Shaping a nanobody against ComK

The target is the competence transcription factor ComK from Bacillota, or possibly one domain of it: MVKEDERMYHACLSTHNYLNEMCLMNGFSLKGRQEAFIYQMKTKKFIPVVVNISKQEVYFPTKSKKAHDCIWINYANIQNVMYYHSYCRISFKDGTFLDCDHPKRIRNSMHLIFRFLNKNTPF

The binder is a nanobody, and it starts as: QVQLQESGGGLVQAGGSLRLSCAASGSVDDIANITWYRQAPGKQREWVATMNPNGRTNYASSVEGRFTLSRDNAKNTVYLQMNSLKPEDTAVYYCNLRTPEHPYWGQGTQVTVSS

This is the structural model for those sequences.
């Protein structure tokens, strides 16, 4: 499932094709984007998919990509994240939200993407 | 939550100097980009300078060599030293603090440079 604005796109097996199509529309393959991310950031799990650096369009998974309830979130759509002991709330710019049971994983992904964007943004 | 307060604006003659401060209140223990923007009347907000979490600074060409970013981590404060001020630097200056989770904005401080 992919969180786009107000829409939910659910299908983890077809998510690869969706994200690859988004990458191709921006002039890159999904595989190439993930290999570059791994090289730069030395990450091994929950690898974000970089679609468009200038628009900060980077997708990251809420849990294992094989889980039927995995949601891929576009970093560019996030307004705020509130971390609690057992969950976090991800608020989106359209006023919707998701509650996630893995606050540390979400925090790690948010910080990983932030560091990546700082390395790859001109200013 | 984080709140930002700009200060140090005012009226100064051309060629003069001002130091703007951006003080953060609340918990700021994570990495953040700190950016100054300015907006003159009738114009779009423009980027002035950014300090990255590792301390790297970048400046707009219009202010490079005249403006300097610095920070005091003990006070959670970032400074913009503005030297050799020109009338075209007249604007409201805004501080932006962008964490991985959220951008925060101050209310702005007026800088007026008279000829």
């Amino acid at each position: 499932m992919v969180k786009e604005d107000e829409r939910m796109y659910h299908a983890c097996l077809s998510t690869h094709n969706y994200l690859n199509e988004m990458c191709l529309m921006n002039g890159f393959s999904l595989k190439g984007r993930q290999e570059a991310f791994i090289y730069q950031m030395k990450t091994k799990k929950f690898i974000p998919v970089v679609v468009n650096i200038s628009k900060q369009e980077v997708y990251f998974p809420t849990k294992s990509k094989k889980a039927h309830d995995c949601i891929w979130i576009n970093y560019a759509n996030i307004q705020n994240v509130m971390y609690y002991h057992s969950y976090c709330r991800i608020s989106f710019k359209d006023g919707t939200f998701l509650d996630c049971d893995h606050p540390k994983r979400i925090r790690n992904s948010m910080h990983l993407i932030f560091r990546f964007l700082n390395k790859n943004t001109p200013f | 939550q984080v709140q930002l307060q700009e200060s140090g604006g005012g009226l100064v003659q051309a060629g003069g100097s001002l130091r703007l401060s951006c003080a953060a209140s609340g918990s700021v223990d994570d990495i953040a980009n700190i950016t100054w923007y300015r907006q003159a009347p009738g114009k779009q907000r423009e980027w002035v300078a950014t300090m990255n979490p590792n301390g790297r600074t970048n400046y707009a060409s219009s202010v490079e060599g005249r403006f300097t970013l610095s920070r005091d981590n003990a006070k959670n404060t970032v400074y913009l030293q503005m030297n050799s001020l020109k009338p075209e630097d007249t604007a409201v200056y805004y501080c932006n603090l962008r964490t991985p989770e959220h951008p925060y904005w101050g209310q702005g401080t007026q800088v007026t440079v008279s000829s």

The site we are looking at combines helix, strand and loop. On its helices the target offers Y75, R107, H111, F114 and N118. Its strands contribute Q56, Q79, N80, V81 and Y83, and its loops S54, K55, I78, K93, T121 and F123. Numbering runs sequentially along each chain and follows no antibody scheme.

Every structure and outcome here is a computational prediction, and none comes from an assay. Each trial mutates the best design so far, which I call the template. We begin with one that has no reliable placement on the target.

The first trial is E101R, in the binder's CDR3, where the glutamate has no contacts we can trust. In summary, the prediction is a setback. Reversing the charge leaves the placement uncertain, so there is no interface from which to read a reason.

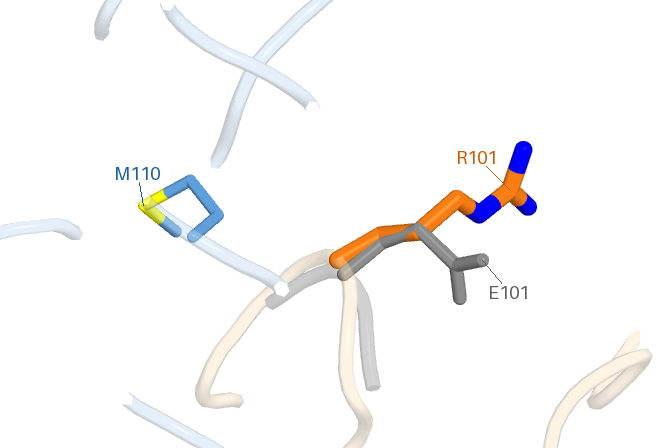
E101R near target M110, with the old binder laid onto the new pose, the old side chain in gray, the new one in orange and target residues in blue. In every panel, a dashed line is a polar contact in that particular model; some don't hold up in repeat predictions, and the text doesn't count them.

Next door is H102D, replacing a histidine whose partners are also unknown. We enter this one as a predicted regression from the template. A small acid stands in for the ring, and the binder still has no settled pose.

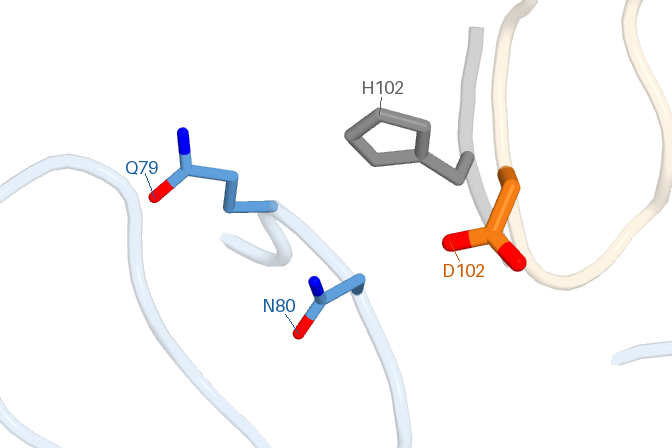
H102D with target Q79 and N80.

In CDR1, I31W exchanges an isoleucine with no established contacts for tryptophan. This variant is predicted to bind less avidly than the template. The larger hydrophobic surface brings no dependable docking.

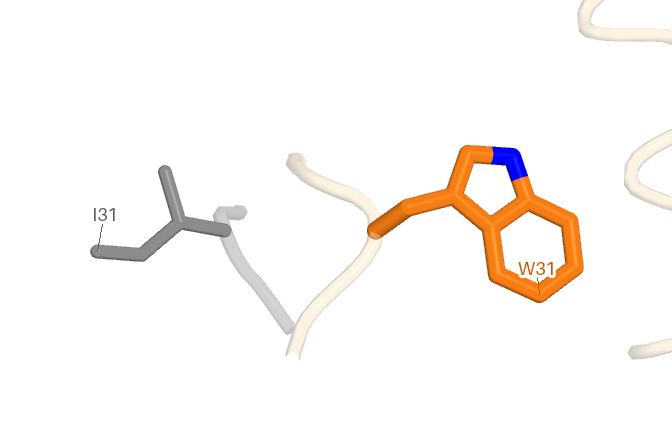
I31W, with the old binder laid onto the new pose and no target residue close enough to draw.

Back in CDR3, T99V changes a threonine we cannot yet place against the target. If it is introduced, binding is expected to weaken. Valine keeps the branched shape and drops the hydroxyl, but the pose is too uncertain to say why that matters.

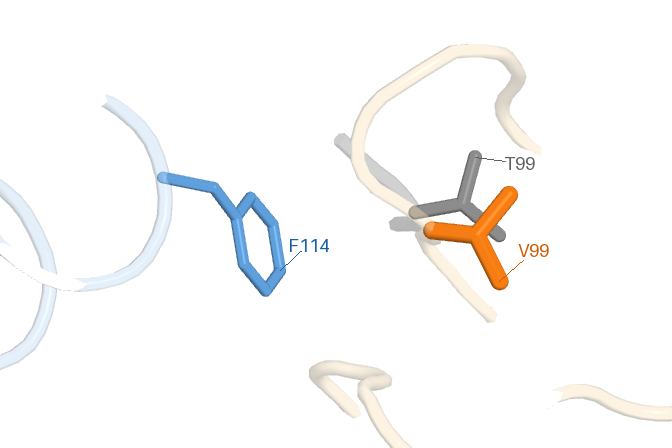
T99V with target F114.

P100A removes the neighboring proline, again with no known partner. The computed result is a setback, and the placement stays unresolved. Proline restrains a backbone, so alanine may loosen the loop, although that is only an inference.

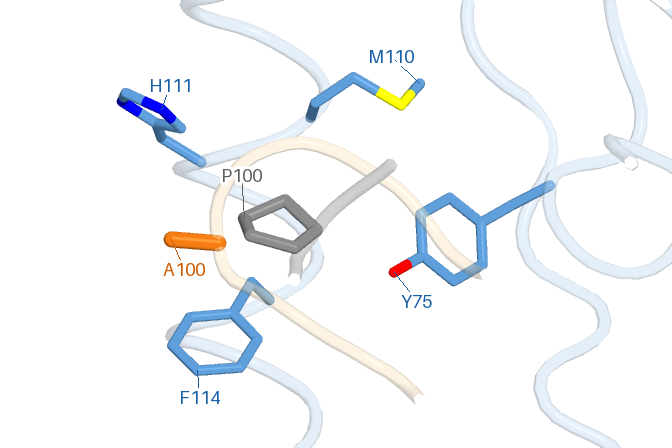
P100A with target Y75, M110, H111 and F114.

R98Y puts an aromatic ring in place of a CDR3 arginine whose contacts are undetermined. It goes down as a predicted regression. The positive charge is gone, and no credible interface emerges to explain the loss.

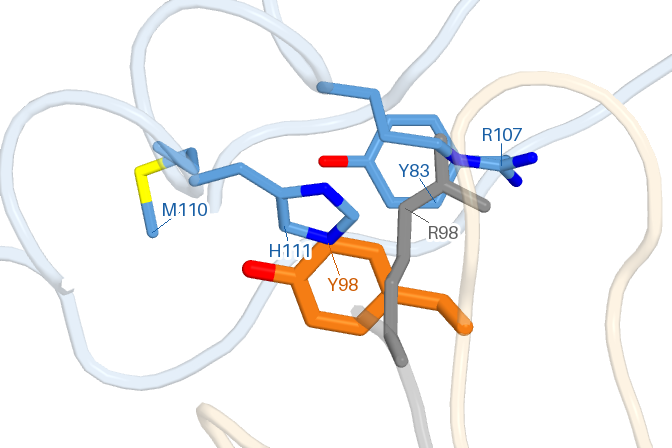
R98Y near target Y83, R107, M110 and H111, with the old binder laid onto the new pose.

D30E lengthens an acidic CDR1 side chain that has no assigned partner. The variant is expected to bind about as well as the template. The charge is preserved, and so is the doubt about where the binder sits.

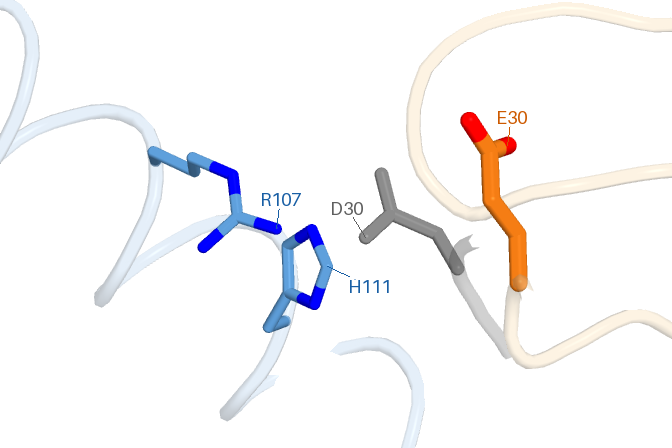
D30E with target R107 and H111.

D30G removes that same unplaced side chain altogether. With glycine here, binding is predicted to weaken. Since glutamate is tolerated, the acid or a less flexible backbone may help, but there is no trustworthy pose to check this against.

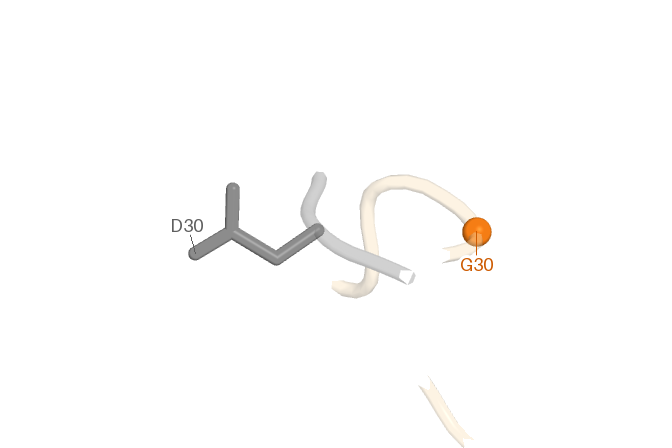
D30G, with the old binder laid onto the new pose and no target residue close enough to draw.

T99S returns to the CDR3 threonine, still without defined contacts. The prediction amounts to a setback. Keeping the hydroxyl without the methyl leaves the docking unsettled too, and the cause is unclear.

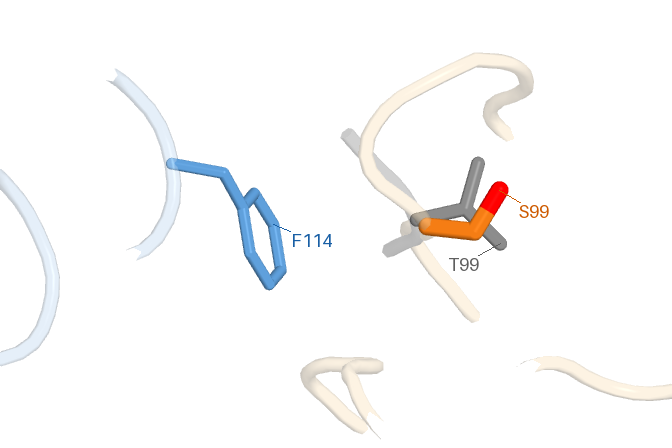
T99S with target F114.

E101Y revisits the CDR3 glutamate, which has no reliable partner. We enter a large predicted improvement, and this becomes the template. The binder now has a confident pose. Its Y101 packs against target Y83, R107 and H111, hydrogen bonds to H111, and makes a backbone hydrogen bond to Y83. A neutral aromatic ring can lie against other rings and an arginine alike, so tyrosine probably provides an anchor that neither glutamate nor arginine supplies.

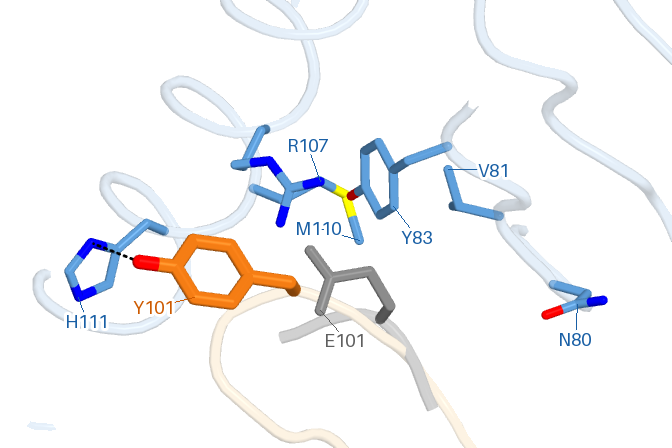
E101Y with target N80, V81, Y83, R107, M110 and H111.

P103V changes a CDR3 proline that rests against target I78. The variant is predicted to bind more avidly than the template, and we carry it forward. Valine keeps I78 and also reaches target Q79. Elsewhere, binder H102 trades a hydrogen bond to target N80 for packing on Y83. Binder N33 gains a hydrogen bond to target N118, while binder T50 loses one to the backbone of target S54. Valine's branched, nonpolar shape plausibly suits this strand edge, though the wider rearrangement may share the credit.

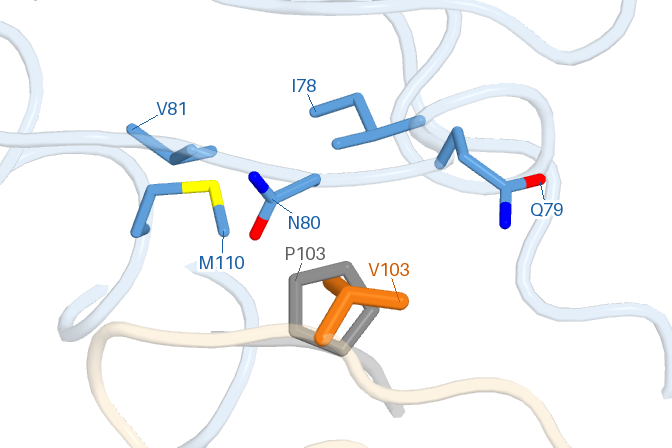
P103V with target I78, Q79, N80, V81 and M110.

H102N replaces the histidine that now lies against target Y83. If it is introduced, binding is expected to weaken. Asparagine packs on target V81 and hydrogen bonds to its backbone, but leaves Y83. Binder P100 also loses its packing on target H111, and binder R45 its packing on target K93. The ring contact seems worth more than the new hydrogen bond, and aspartate, also ringless, fared poorly here too.

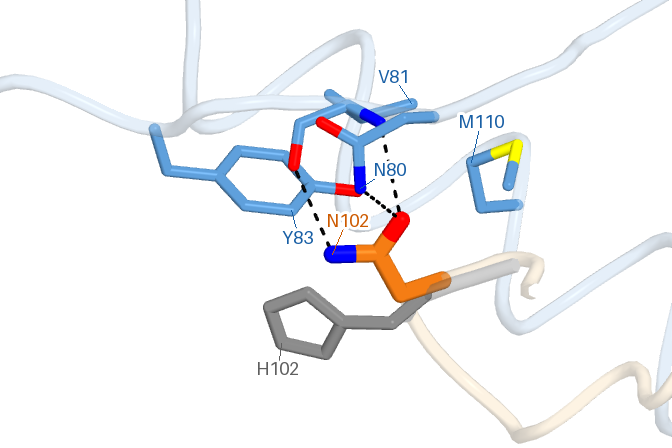
H102N with target N80, V81, Y83 and M110.

Now we try T99S on the current template, where the threonine only grazes target Y75 and F114. In sum, the predicted change is neutral. Serine brushes the same residues, so the methyl probably does little in this pose. The same mutation was unfavorable in the starting design, which tells us that an outcome can depend on its background.

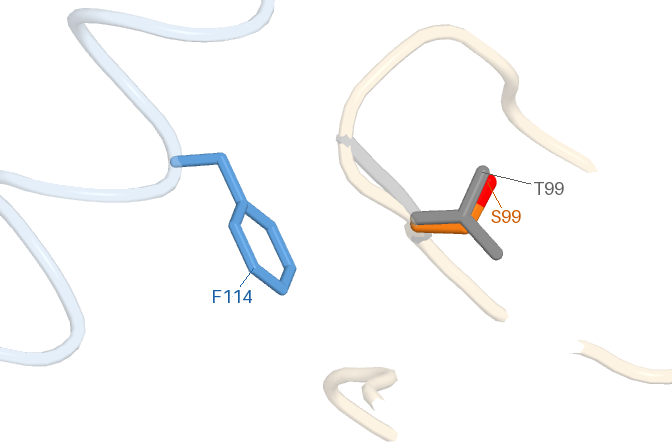
T99S with target F114.

In CDR2, P53Y replaces a proline that packs against target N118. This enters as a predicted improvement and becomes the template. Tyrosine keeps N118 and extends to target F114, which binder N33 now packs against as well. The likely reason is that the larger ring covers an exposed hydrophobic side chain that proline does not reach.

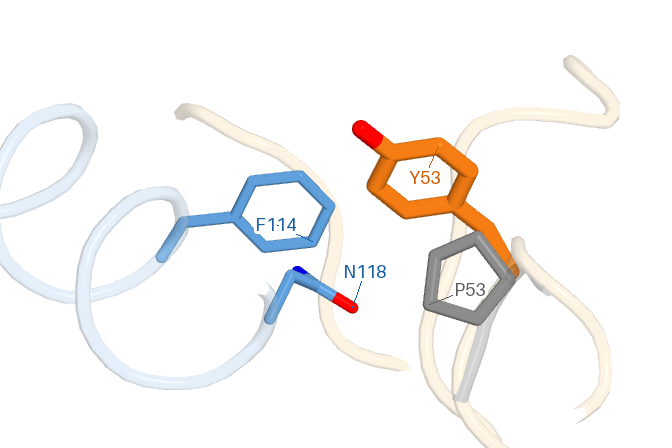
P53Y with target F114 and N118.

V103S changes the valine sitting against target I78 and Q79. The variant is expected to bind less avidly than the template. Serine still touches I78 and hydrogen bonds to its backbone, but lets go of Q79. Binder R45 gains a hydrogen bond to target N77, while binder N33 comes off target F114 and binder N58 loses its hydrogen bond to target S54. Apparently the new polar contacts do not repay these losses, and valine's reach suits this spot better than serine or proline.

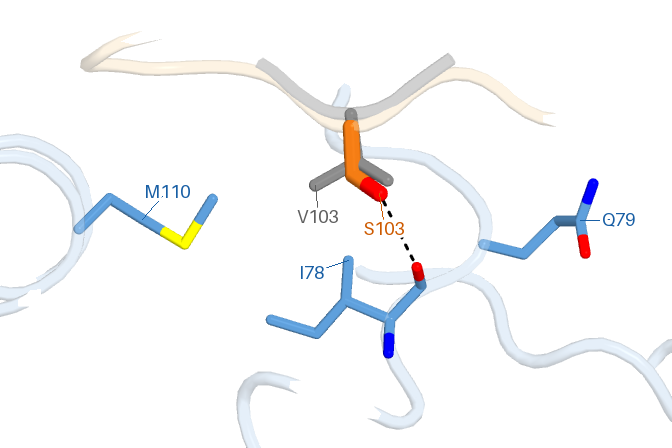
V103S with target I78, Q79 and M110.

T50S trims a CDR2 threonine that hydrogen bonds to target Q56. With this mutation, binding is predicted to weaken. Serine has a hydroxyl too, yet it only skims target S54 and Q56, and the bond disappears. Threonine's methyl may be what holds the hydroxyl in a useful orientation.

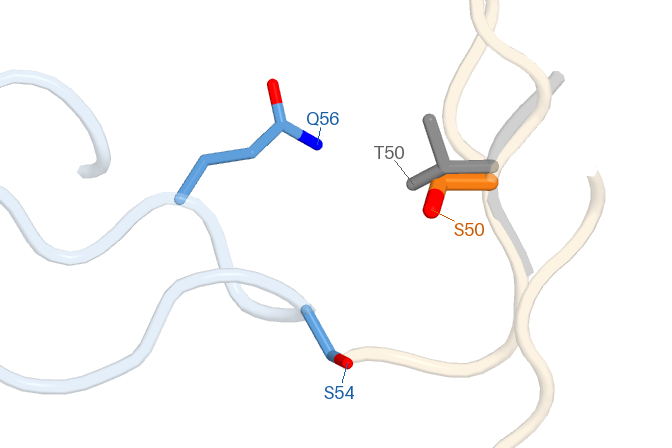
T50S with target S54 and Q56.

Y101R replaces the tyrosine that packs against target Y83, R107 and H111 and bonds to Y83 through its backbone. The computed outcome is a large setback. Arginine keeps the backbone bond and the packing on Y83 and R107, but loses H111 and brings its positive charge close to that of R107. Binder R98 also loses its hydrogen bond to target Q56. Repulsion probably contributes, but charge cannot be everything, because the original glutamate gave no firm pose either. The ring itself appears to matter.

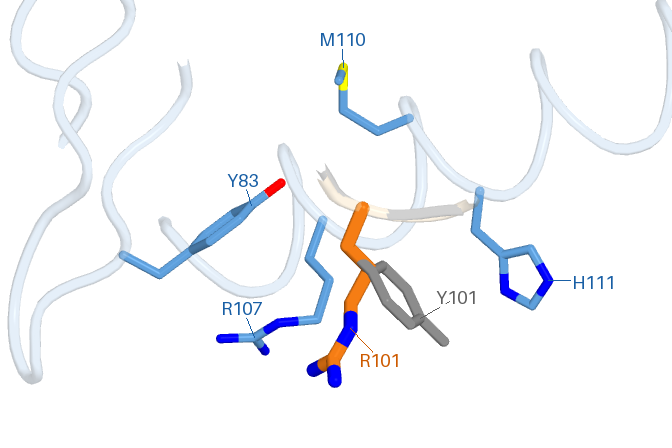
Y101R with target Y83, R107, M110 and H111.

I31V shortens the CDR1 isoleucine that leans on target F114. We enter no predicted change, and the template stands. Valine makes the same contact, which suggests that the extra carbon is dispensable.

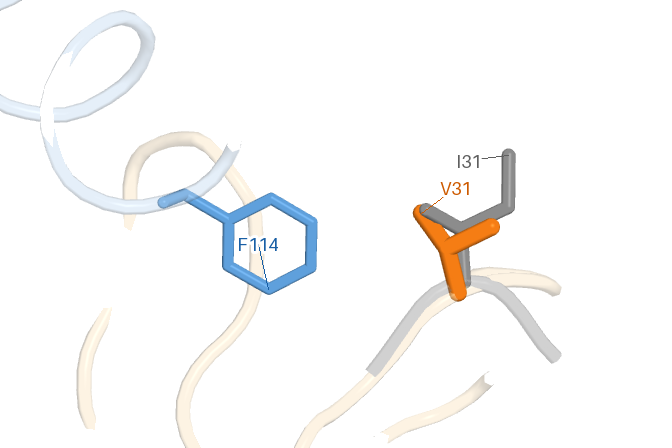
I31V with target F114.

N52T changes a CDR2 asparagine that packs against target N118 and T121 and hydrogen bonds to T121. The variant is predicted to bind about as well as the template, so it is not carried forward. Threonine retains only the packing on T121, but binder R56 now packs there too, which may offset the loss.

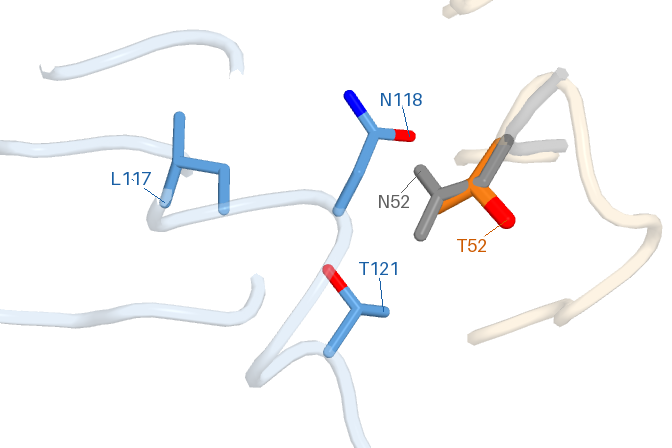
N52T with target L117, N118 and T121.

The best design overall is therefore P53Y/E101Y/P103V, with a confident modelled interface and far better predicted binding than the start: QVQLQESGGGLVQAGGSLRLSCAASGSVDDIANITWYRQAPGKQREWVATMNYNGRTNYASSVEGRFTLSRDNAKNTVYLQMNSLKPEDTAVYYCNLRTPYHVYWGQGTQVTVSS

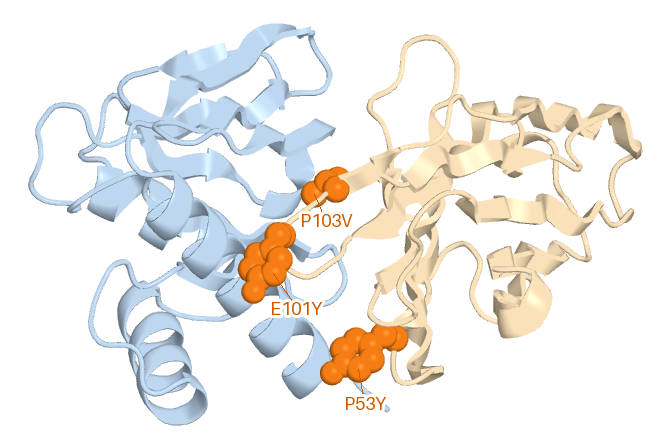
The whole final complex, with the target in pale blue, the binder in pale orange and the side chains that differ from the start as orange spheres.

So what does this target want from a binder? Above all, the predictions favor a neutral aromatic side chain, here tyrosine, at binder position 101, set among target Y83, R107 and H111. Beside it they favor a histidine ring at 102 against target Y83, and a branched nonpolar residue at 103 against target I78 and Q79. Binder P100 packs on target H111 and F114, and binder R98 hydrogen bonds to target Q56 and the backbone of A76. Both look worth keeping, though they were varied only before the pose settled.

Around target F114 and N118, the predictions favor tyrosine at binder position 53, supported by binder N33 and by isoleucine or valine at 31. At target Q56 they favor threonine at binder position 50. Binder T35, W47, R56, N58 and W105 add further contacts, but their importance is untested. Positions 52 and 99 accept the small polar replacements tried in the final pose.

What the predictions disfavor is a positive charge at binder position 101 beside target R107, shrinking threonine 50 to serine, and giving up packing at 102 or 103 for a small polar side chain, even one that gains a hydrogen bond.